A nanobody against a DUF4286 domain protein from Apibacter

The starting design was a 122-residue nanobody (VHH) that lay across the helices and strands of its target, a DUF4286 domain-containing protein from Apibacter. All structures and binding outcomes here were computed, with no measured affinity behind them. Numbering runs sequentially along each chain rather than by an antibody scheme.

Target: MIIYSESFHVEYLVEKEWMIWVKNTLIPEIYKVQKFTKVIFSKVISHTDESGCTYSLQYYTNSKKDLEDYYNNHSDKFARLLFDKFGTKILSFKTELELIESFEF

Starting nanobody: QVQLVESGGGLVQAGGSLRLSCAASGLRFKLYAMGWFRQAPGKEREFVAAIDESVITLYADSVKGRFTISRDNSKNTQYLQMNSLKPEDTAVYYCAASNASFLISPSLVNYWGQGTQVTVSS

Folding the sequences together gives this model.
């Protein structure tokens, strides 16, 4: 299980519009790609910034192969849509995680 | 260990052209935004150009229309084509890499190259 993690710094001025775009456009389109089994959308609450908030999207995929297919065939269109709508008011940071184990308490 | 190695700098007359290259190793190149910054003597390091992993490009106003940034993920290399060079373009040019989408500030840089000198004579 691979987790593709994106963190987003979102300027306050565009936060509401960006949240709507994520839920109504991005997530439905990500579902149609059929490379991900789960997406977790979270807000970072431990730190504040005068210019904006930080959010996280964690995309769960079964394999590196499916993630590489996403990069090669799909991710560029989402990056372009995001940039065309929000420019540099949305800054993203990316990492890849391998899920070692989940524990339930 | 991450390494960024610049090449292609040198001396050129005003109006001339240079092409800078930066080869990256020790990172997943396709996940990184790449960029160029420059520093003239006695000045702060300033943004020149950036290209994100999806080939979206940004340029400083002073170089727009003259410089072109590109990348080749198969070679883990980014390029800066510098045309119509002016004496004010004289600086040390630094390759930069970041996991941030738009590499427009030195504070966003995760890794720096050693720099390559570009000198534009009148």
């Amino acid at each position: 299980m691979i987790i593709y993690s994106e963190s987003f710094h979102v300027e306050y001025l565009v936060e509401k519009e960006w949240m709507i775009w994520v839920k109504n456009t991005l997530i439905p389109e990500i579902y149609k790609v059929q490379k991900f089994t789960k997406v977790i959308f979270s807000k970072v609450i431990s730190h504040t910034d005068e210019s904006g908030c930080t959010y996280s999207l964690q995309y769960y995929t079964n394999s590196k192969k499916d993630l590489e297919d996403y990069y090669n065939n799909h991710s560029d269109k989402f990056a372009r849509l995001l940039f065309d709508k929000f420019g540099t008011k949305i800054l993203s940071f990316k990492t890849e995680l391998e899920l070692i184990e989940s524990f339930e308490f | 260990q991450v390494q960024l190695v610049e090449s292609g700098g040198g001396l050129v007359q005003a109006g001339g052209s240079l092409r800078l290259s930066c080869a990256a190793s020790g990172l997943r190149f396709k996940l990184y935004a790449m960029g160029w910054f420059r520093q003239a003597p006695g000045k702060e390091r300033e943004f020149v150009a950036a290209i994100d992993e999806s080939v979206i490009t940004l340029y400083a106003d002073s170089v727009k229309g003259r410089f072109t940034i590109s990348r080749d993920n198969s070679k883990n290399t980014q390029y800066l084509q510098m045309n119509s060079l002016k004496p004010e373009d004289t600086a040390v040019y630094y390759c930069a890499a970041s996991n941030a989408s738009f590499l427009i500030s030195p504070s966003l840089v995760n890794y720096w190259g050693q720099g390559t000198q570009v000198t534009v004579s009148s």

In CDR1, the binder's Arg28 and Lys30 faced an acidic patch formed by the target's Glu68 and Glu96. CDR2 rested on a target helix at Asp76, Ala79, Arg80 and Phe83. CDR3 followed the target strand from Leu91 to Lys94, making backbone hydrogen bonds with it. Each step was built on the running best and compared with it.

Adding N99F to the binder's CDR3 was predicted to weaken binding. Asn99 had lain against the target's Phe93 and made a backbone hydrogen bond with its Lys94. With phenylalanine, the complex could not be modelled reliably, so the contacts offered no explanation. The starting design remained the running best.

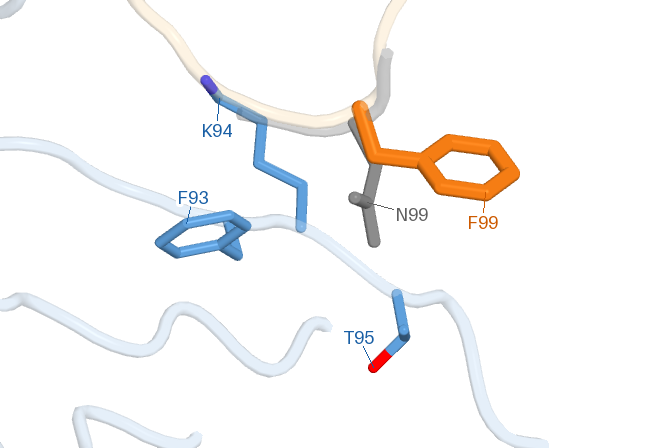
N99F near the target's Phe93, Lys94 and Thr95, with the old side chain gray, the new one orange and target residues blue. These views use one predicted model apiece and draw its polar contacts as dashes; only those that persist from model to model count as bonds in the text.

Were the binder to take on F102L, also in CDR3, the predicted result would be improved binding. Leucine met the same target residues as phenylalanine: Phe83, Thr88 and Leu91. A smaller, more flexible side chain may have fitted this largely hydrophobic patch more easily, though the contacts did not settle the point. The gain came despite loss of the backbone bond at the binder's Asn99, and F102L was carried forward.

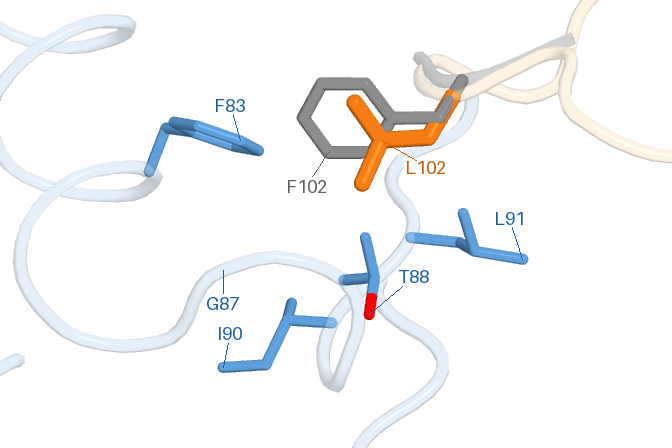
F102L among the target's Phe83, Thr88 and Leu91.

As a result of K30Y in CDR1, computed affinity decreased. Tyrosine kept the lysine's contact with the target's Tyr71 and added a hydrogen bond to its Glu96, but gave up the salt bridge with Glu68. In this design, that seemed a poor exchange, and lysine stayed.

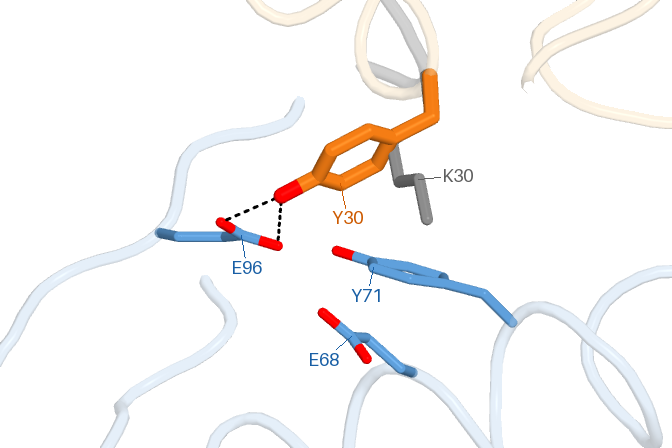
K30Y with the target's Glu68, Tyr71 and Glu96.

Putting K30D into the binder was expected to make binding weaker. Aspartate lost the contact with the target's Tyr71 and placed a negative charge beside its Glu68, probably turning attraction into repulsion. It was not kept.

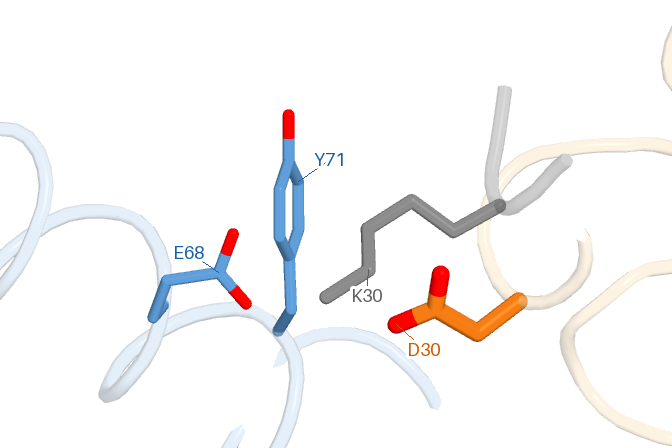
K30D beside the target's Glu68 and Tyr71.

With D52Y in CDR2, the prediction was an improvement in binding. Aspartate had only grazed the target's Ala79. Tyrosine lay against the target's Ala79 and Lys94 and hydrogen-bonded to Ser92 and Lys94, so its long ring and polar tip apparently bridged helix and strand. The binder's Lys30 also gained a hydrogen bond to the target's Asn72. D52Y joined F102L in the running best.

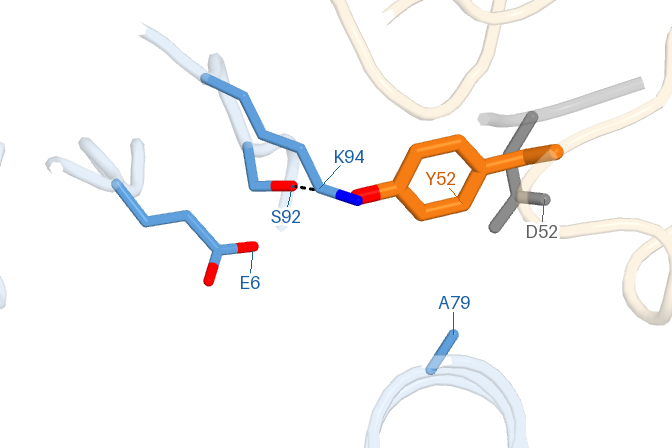
D52Y with the target's Glu6, Ala79, Ser92 and Lys94.

Following L102V, modelled affinity fell. Valine still touched the target's Thr88 and Leu91 but no longer reached its Phe83, which both leucine and phenylalanine had met. The position seemed to need enough length to span the patch, and leucine was retained.

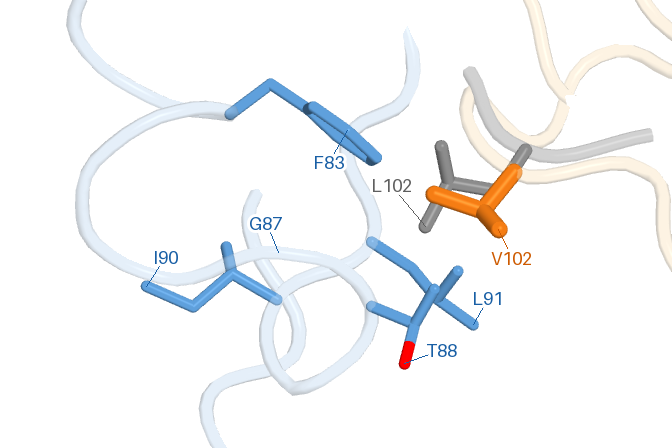
L102V facing the target's Phe83, Thr88 and Leu91.

Introducing L31H in CDR1 was predicted to make little difference. Leucine had nestled against the target's Tyr71, Lys94 and Glu96. Histidine exchanged Tyr71 for Thr95 and hydrogen-bonded to the Lys94 backbone, while the binder's Lys30 lost its salt bridge and its Tyr52 lost its hydrogen bonds. Gains and losses may have cancelled, and leucine stayed.

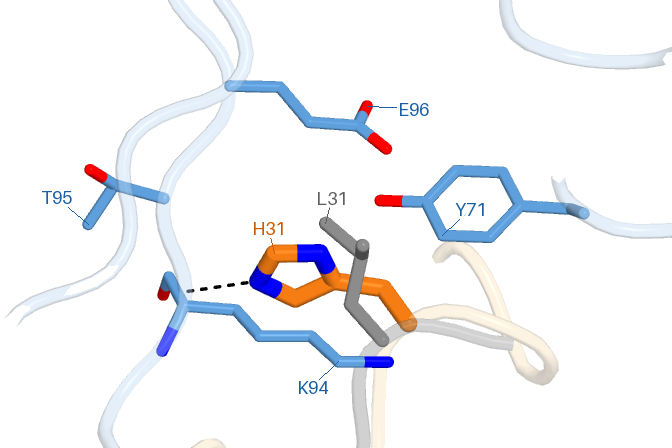
L31H near the target's Tyr71, Lys94, Thr95 and Glu96.

Were the binder to carry K30I, no real change in binding would be expected. Isoleucine preserved the contact with the target's Tyr71 but dropped the salt bridge to Glu68 and the hydrogen bond to Asn72. The positive charge thus looked dispensable in this design, perhaps because nonpolar contact compensated. The running best was unchanged.

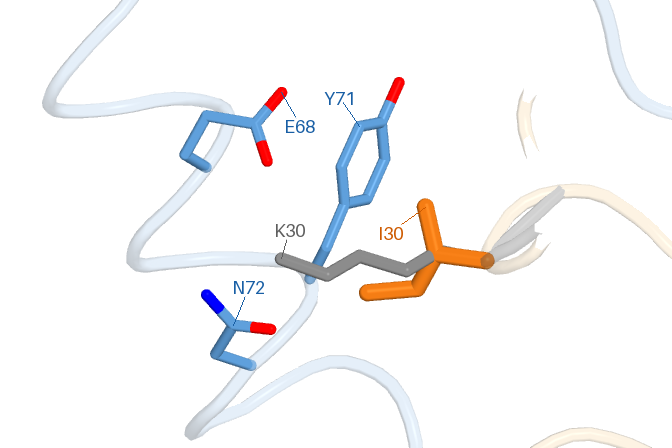
K30I with the target's Glu68, Tyr71 and Asn72.

As a result of A100H in CDR3, predicted affinity declined. Alanine had sat against the target's Phe93. Histidine touched its Leu91 as well, but the neighbouring binder residue Asn99 lost its backbone bond to the target's Lys94. A bulky polar ring may have sat awkwardly on this hydrophobic stretch of strand, and alanine was kept.

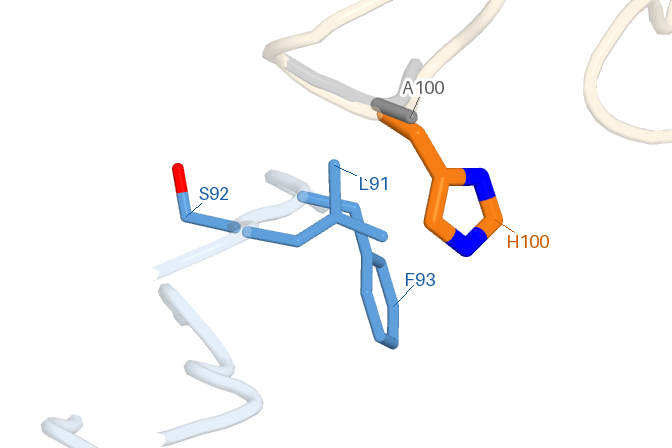
A100H against the target's Leu91, Ser92 and Phe93.

Adding Y52I was predicted to loosen binding. Isoleucine made no lasting contact with the target, giving up the tyrosine's hold on Ala79, Ser92 and Lys94. Like the original aspartate, it was probably too short, and it had no hydroxyl to offer. Tyrosine stayed.

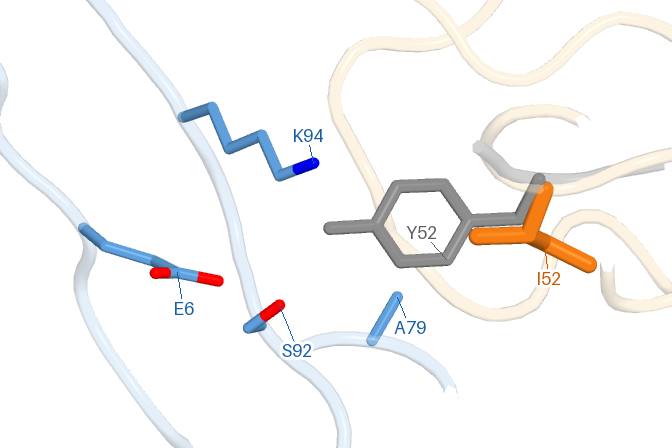
Y52I with the target's Ala79, Ser92 and Lys94.

With S54R in CDR2, the modelled result was tighter binding. In the running best, serine had only brushed the target's Asp76. Arginine lay along Asp76, formed a salt bridge with it and hydrogen-bonded to the backbone of the target's Asn72, while its own backbone also bonded to Asp76. A long, positive side chain seemed well matched to this acidic spot on the helix. S54R was carried forward with D52Y/F102L.

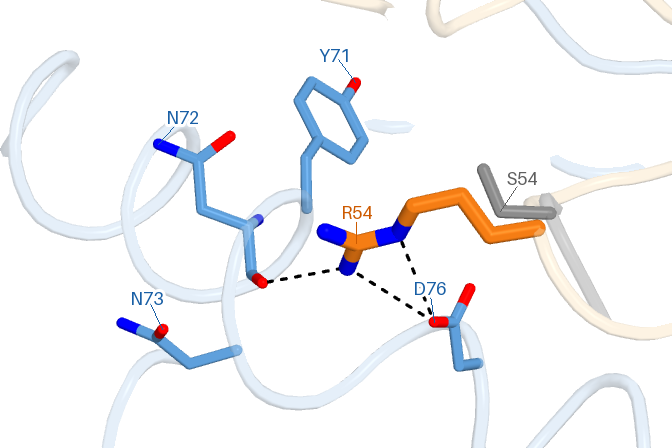
S54R beside the target's Asn72 and Asp76.

After I56R, also in CDR2, computed affinity dropped sharply. Isoleucine had covered the target's Ala79, Arg80 and Phe83, whereas arginine made only glancing contact with Ala79. The binder's Tyr52 also lost its hold on the target's Ala79 and Ser92. A charged group was probably ill suited to this nonpolar surface, especially with the target's Arg80 nearby. Isoleucine remained.

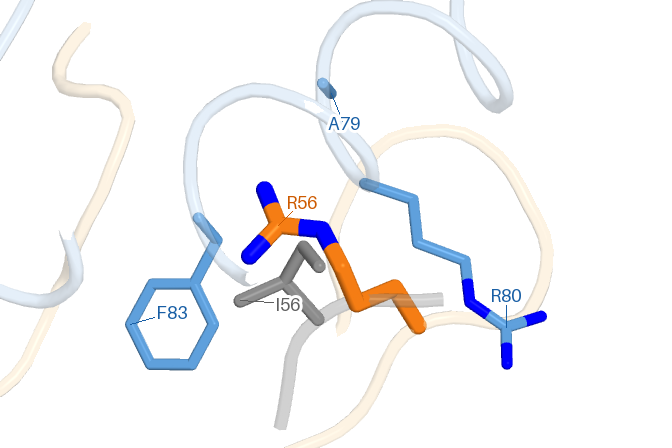
I56R at the target's Ala79, Arg80 and Phe83.

Adding K30Y, this time to the D52Y/S54R/F102L design, was expected to leave binding about the same. Tyrosine again touched the target's Tyr71 and hydrogen-bonded to Glu96, and now also leaned on Glu68, in place of the lysine's salt bridge and its bond to Asn72. That extra contact, or a new one between the binder's Arg54 and the target's Asn72, may explain why the earlier penalty disappeared. With no gain, lysine stayed.

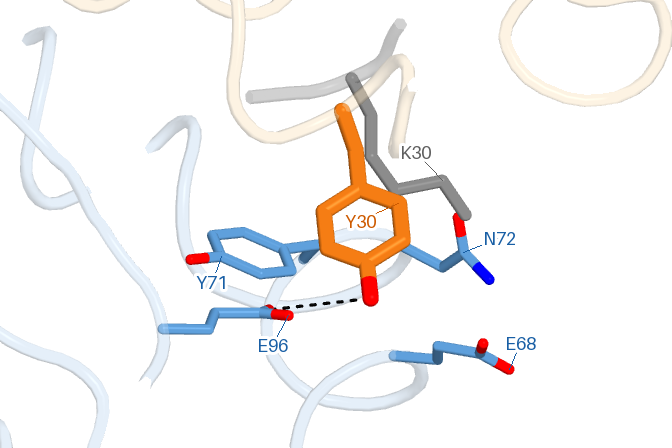
K30Y among the target's Glu68, Tyr71, Asn72 and Glu96.

Were the binder to take on I56V, the prediction would be essentially unchanged binding. Valine lost touch with the target's Arg80 but still covered its Ala79 and Phe83. Set beside the arginine result, this suggested that nonpolar contact with those residues mattered most. The running best kept isoleucine.

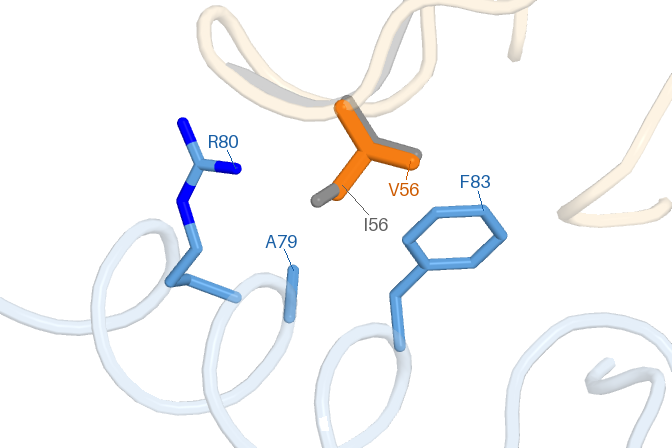
I56V against the target's Ala79, Arg80 and Phe83.

With I104R in CDR3, predicted affinity held. Isoleucine had made no persistent contact with the target, and arginine merely reached its Thr88, without a salt bridge or hydrogen bond. The position seemed peripheral, and the replacement was not adopted.

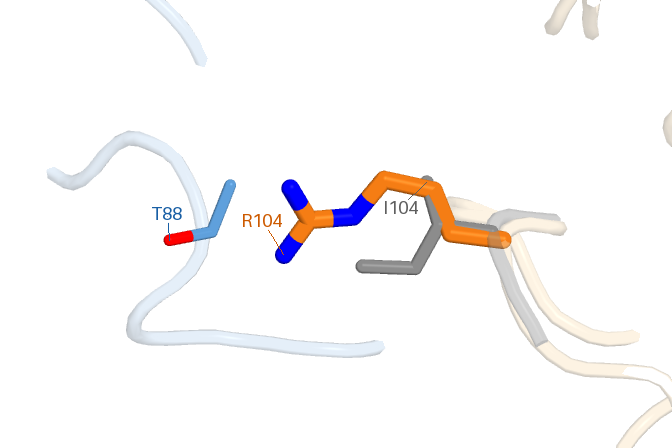
I104R near the target's Thr88.

Introducing R28L in CDR1 was predicted to weaken binding. Arginine had formed salt bridges with the target's Glu68 and Glu96, while leucine scarcely reached Glu96. The binder's Lys30 lost its salt bridge to Glu68 too, leaving the acidic patch without a charged partner, which probably accounted for the decline. Arginine stayed.

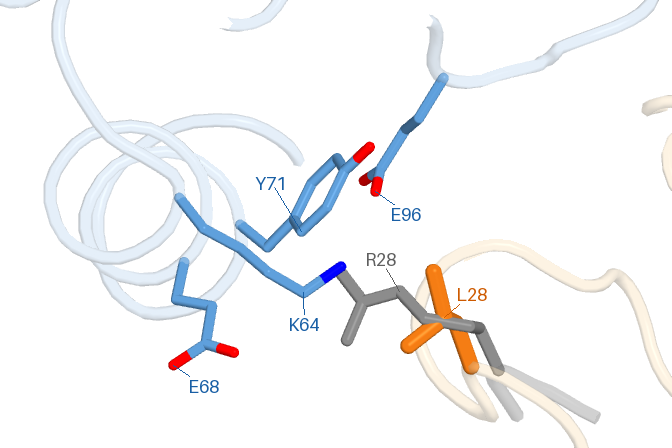
R28L with the target's Lys64, Glu68, Tyr71 and Glu96.

Were the binder to carry S101G in CDR3, the computed result would be a large loss of binding. Serine had fitted closely against the target's Ser92, hydrogen-bonding through both backbone and side chain. Glycine kept only the backbone pairing, and the binder's Asn99 lost its own pairing with the target's Lys94. The missing hydroxyl and glycine's flexibility may both have loosened the loop. Serine was retained.

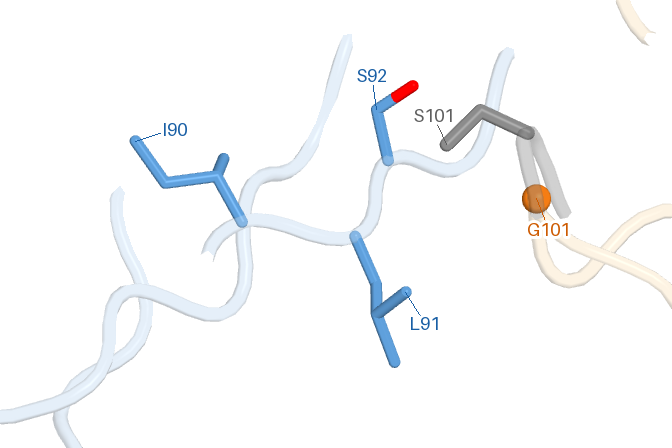
S101G alongside the target's Ile90, Leu91 and Ser92.

As a result of N99H, modelled affinity stayed roughly level. Histidine gave up the backbone bond to the target's Lys94 and only skimmed its Ser92, Phe93 and Lys94. That bond therefore looked dispensable, and its loss alone would be unlikely to explain the earlier phenylalanine result. Asparagine stayed.

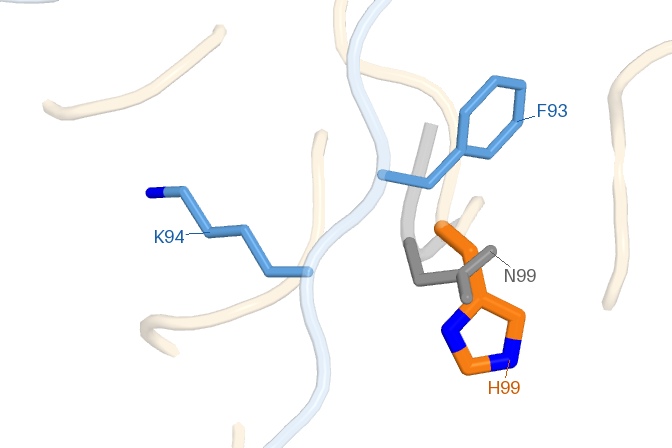
N99H near the target's Phe93 and Lys94.

Adding S101Y was predicted to make binding much weaker. Tyrosine kept the backbone pairing with the target's Ser92, reached its Leu82, Phe83 and Ile90, and hydrogen-bonded to the backbones of Phe83 and Gly87. Yet serine's other hydrogen bonds to Ser92 vanished, as did the one from the binder's Tyr52. Together with glycine, this suggested that a small hydroxyl placed right at Ser92 was worth more than broader contact. The replacement was dropped.

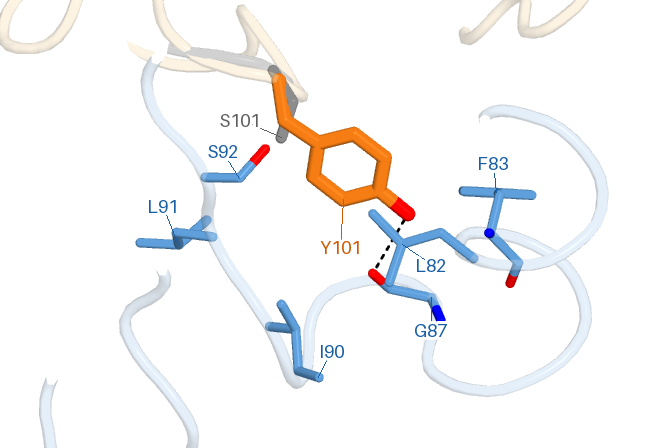
S101Y among the target's Leu82, Phe83, Gly87, Ile90 and Ser92.

The best design overall carried D52Y/S54R/F102L. It was predicted to bind far better than the starting nanobody, although confidence in its modelled interface was only moderate.

Final nanobody: QVQLVESGGGLVQAGGSLRLSCAASGLRFKLYAMGWFRQAPGKEREFVAAIYERVITLYADSVKGRFTISRDNSKNTQYLQMNSLKPEDTAVYYCAASNASLLISPSLVNYWGQGTQVTVSS

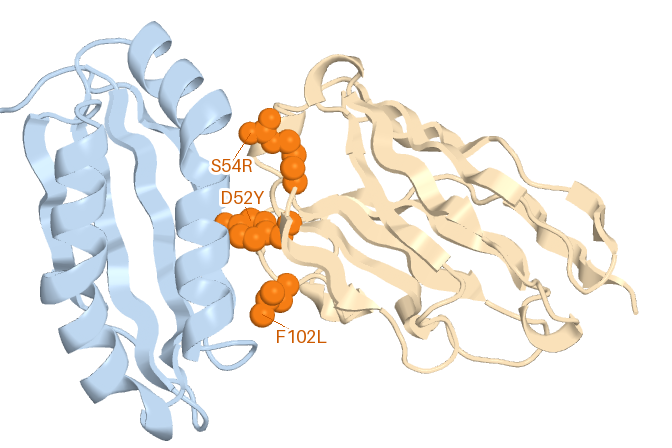
The whole final complex, with the target pale blue, the binder pale orange and the side chains changed by D52Y/S54R/F102L as orange spheres.

Taken together, the predictions favored a binder that gripped helix and strand at once. On the strand, they favored serine at binder position 101, bonded to the target's Ser92, flanked by a small alanine at 100 and by leucine at 102 spanning the target's Phe83, Thr88 and Leu91. In CDR2, they favored tyrosine at 52 to link the target's Ala79 with Ser92 and Lys94, arginine at 54 for Asp76, and isoleucine or valine at 56 over Ala79 and Phe83. In CDR1, arginine at 28 suited the target's Glu68 and Glu96. Binder positions 31 and 104 tolerated the alternatives tried, and 30 accepted neutral residues in the later designs.

The models argued against negative charge at binder position 30, loss of the positive charge at 28, and arginine on the nonpolar patch at 56. They also disfavored short side chains at 52, valine at 102, phenylalanine at 99 and histidine at 100. At 101, both removing the serine side chain and replacing it with a large ring carried a heavy predicted cost.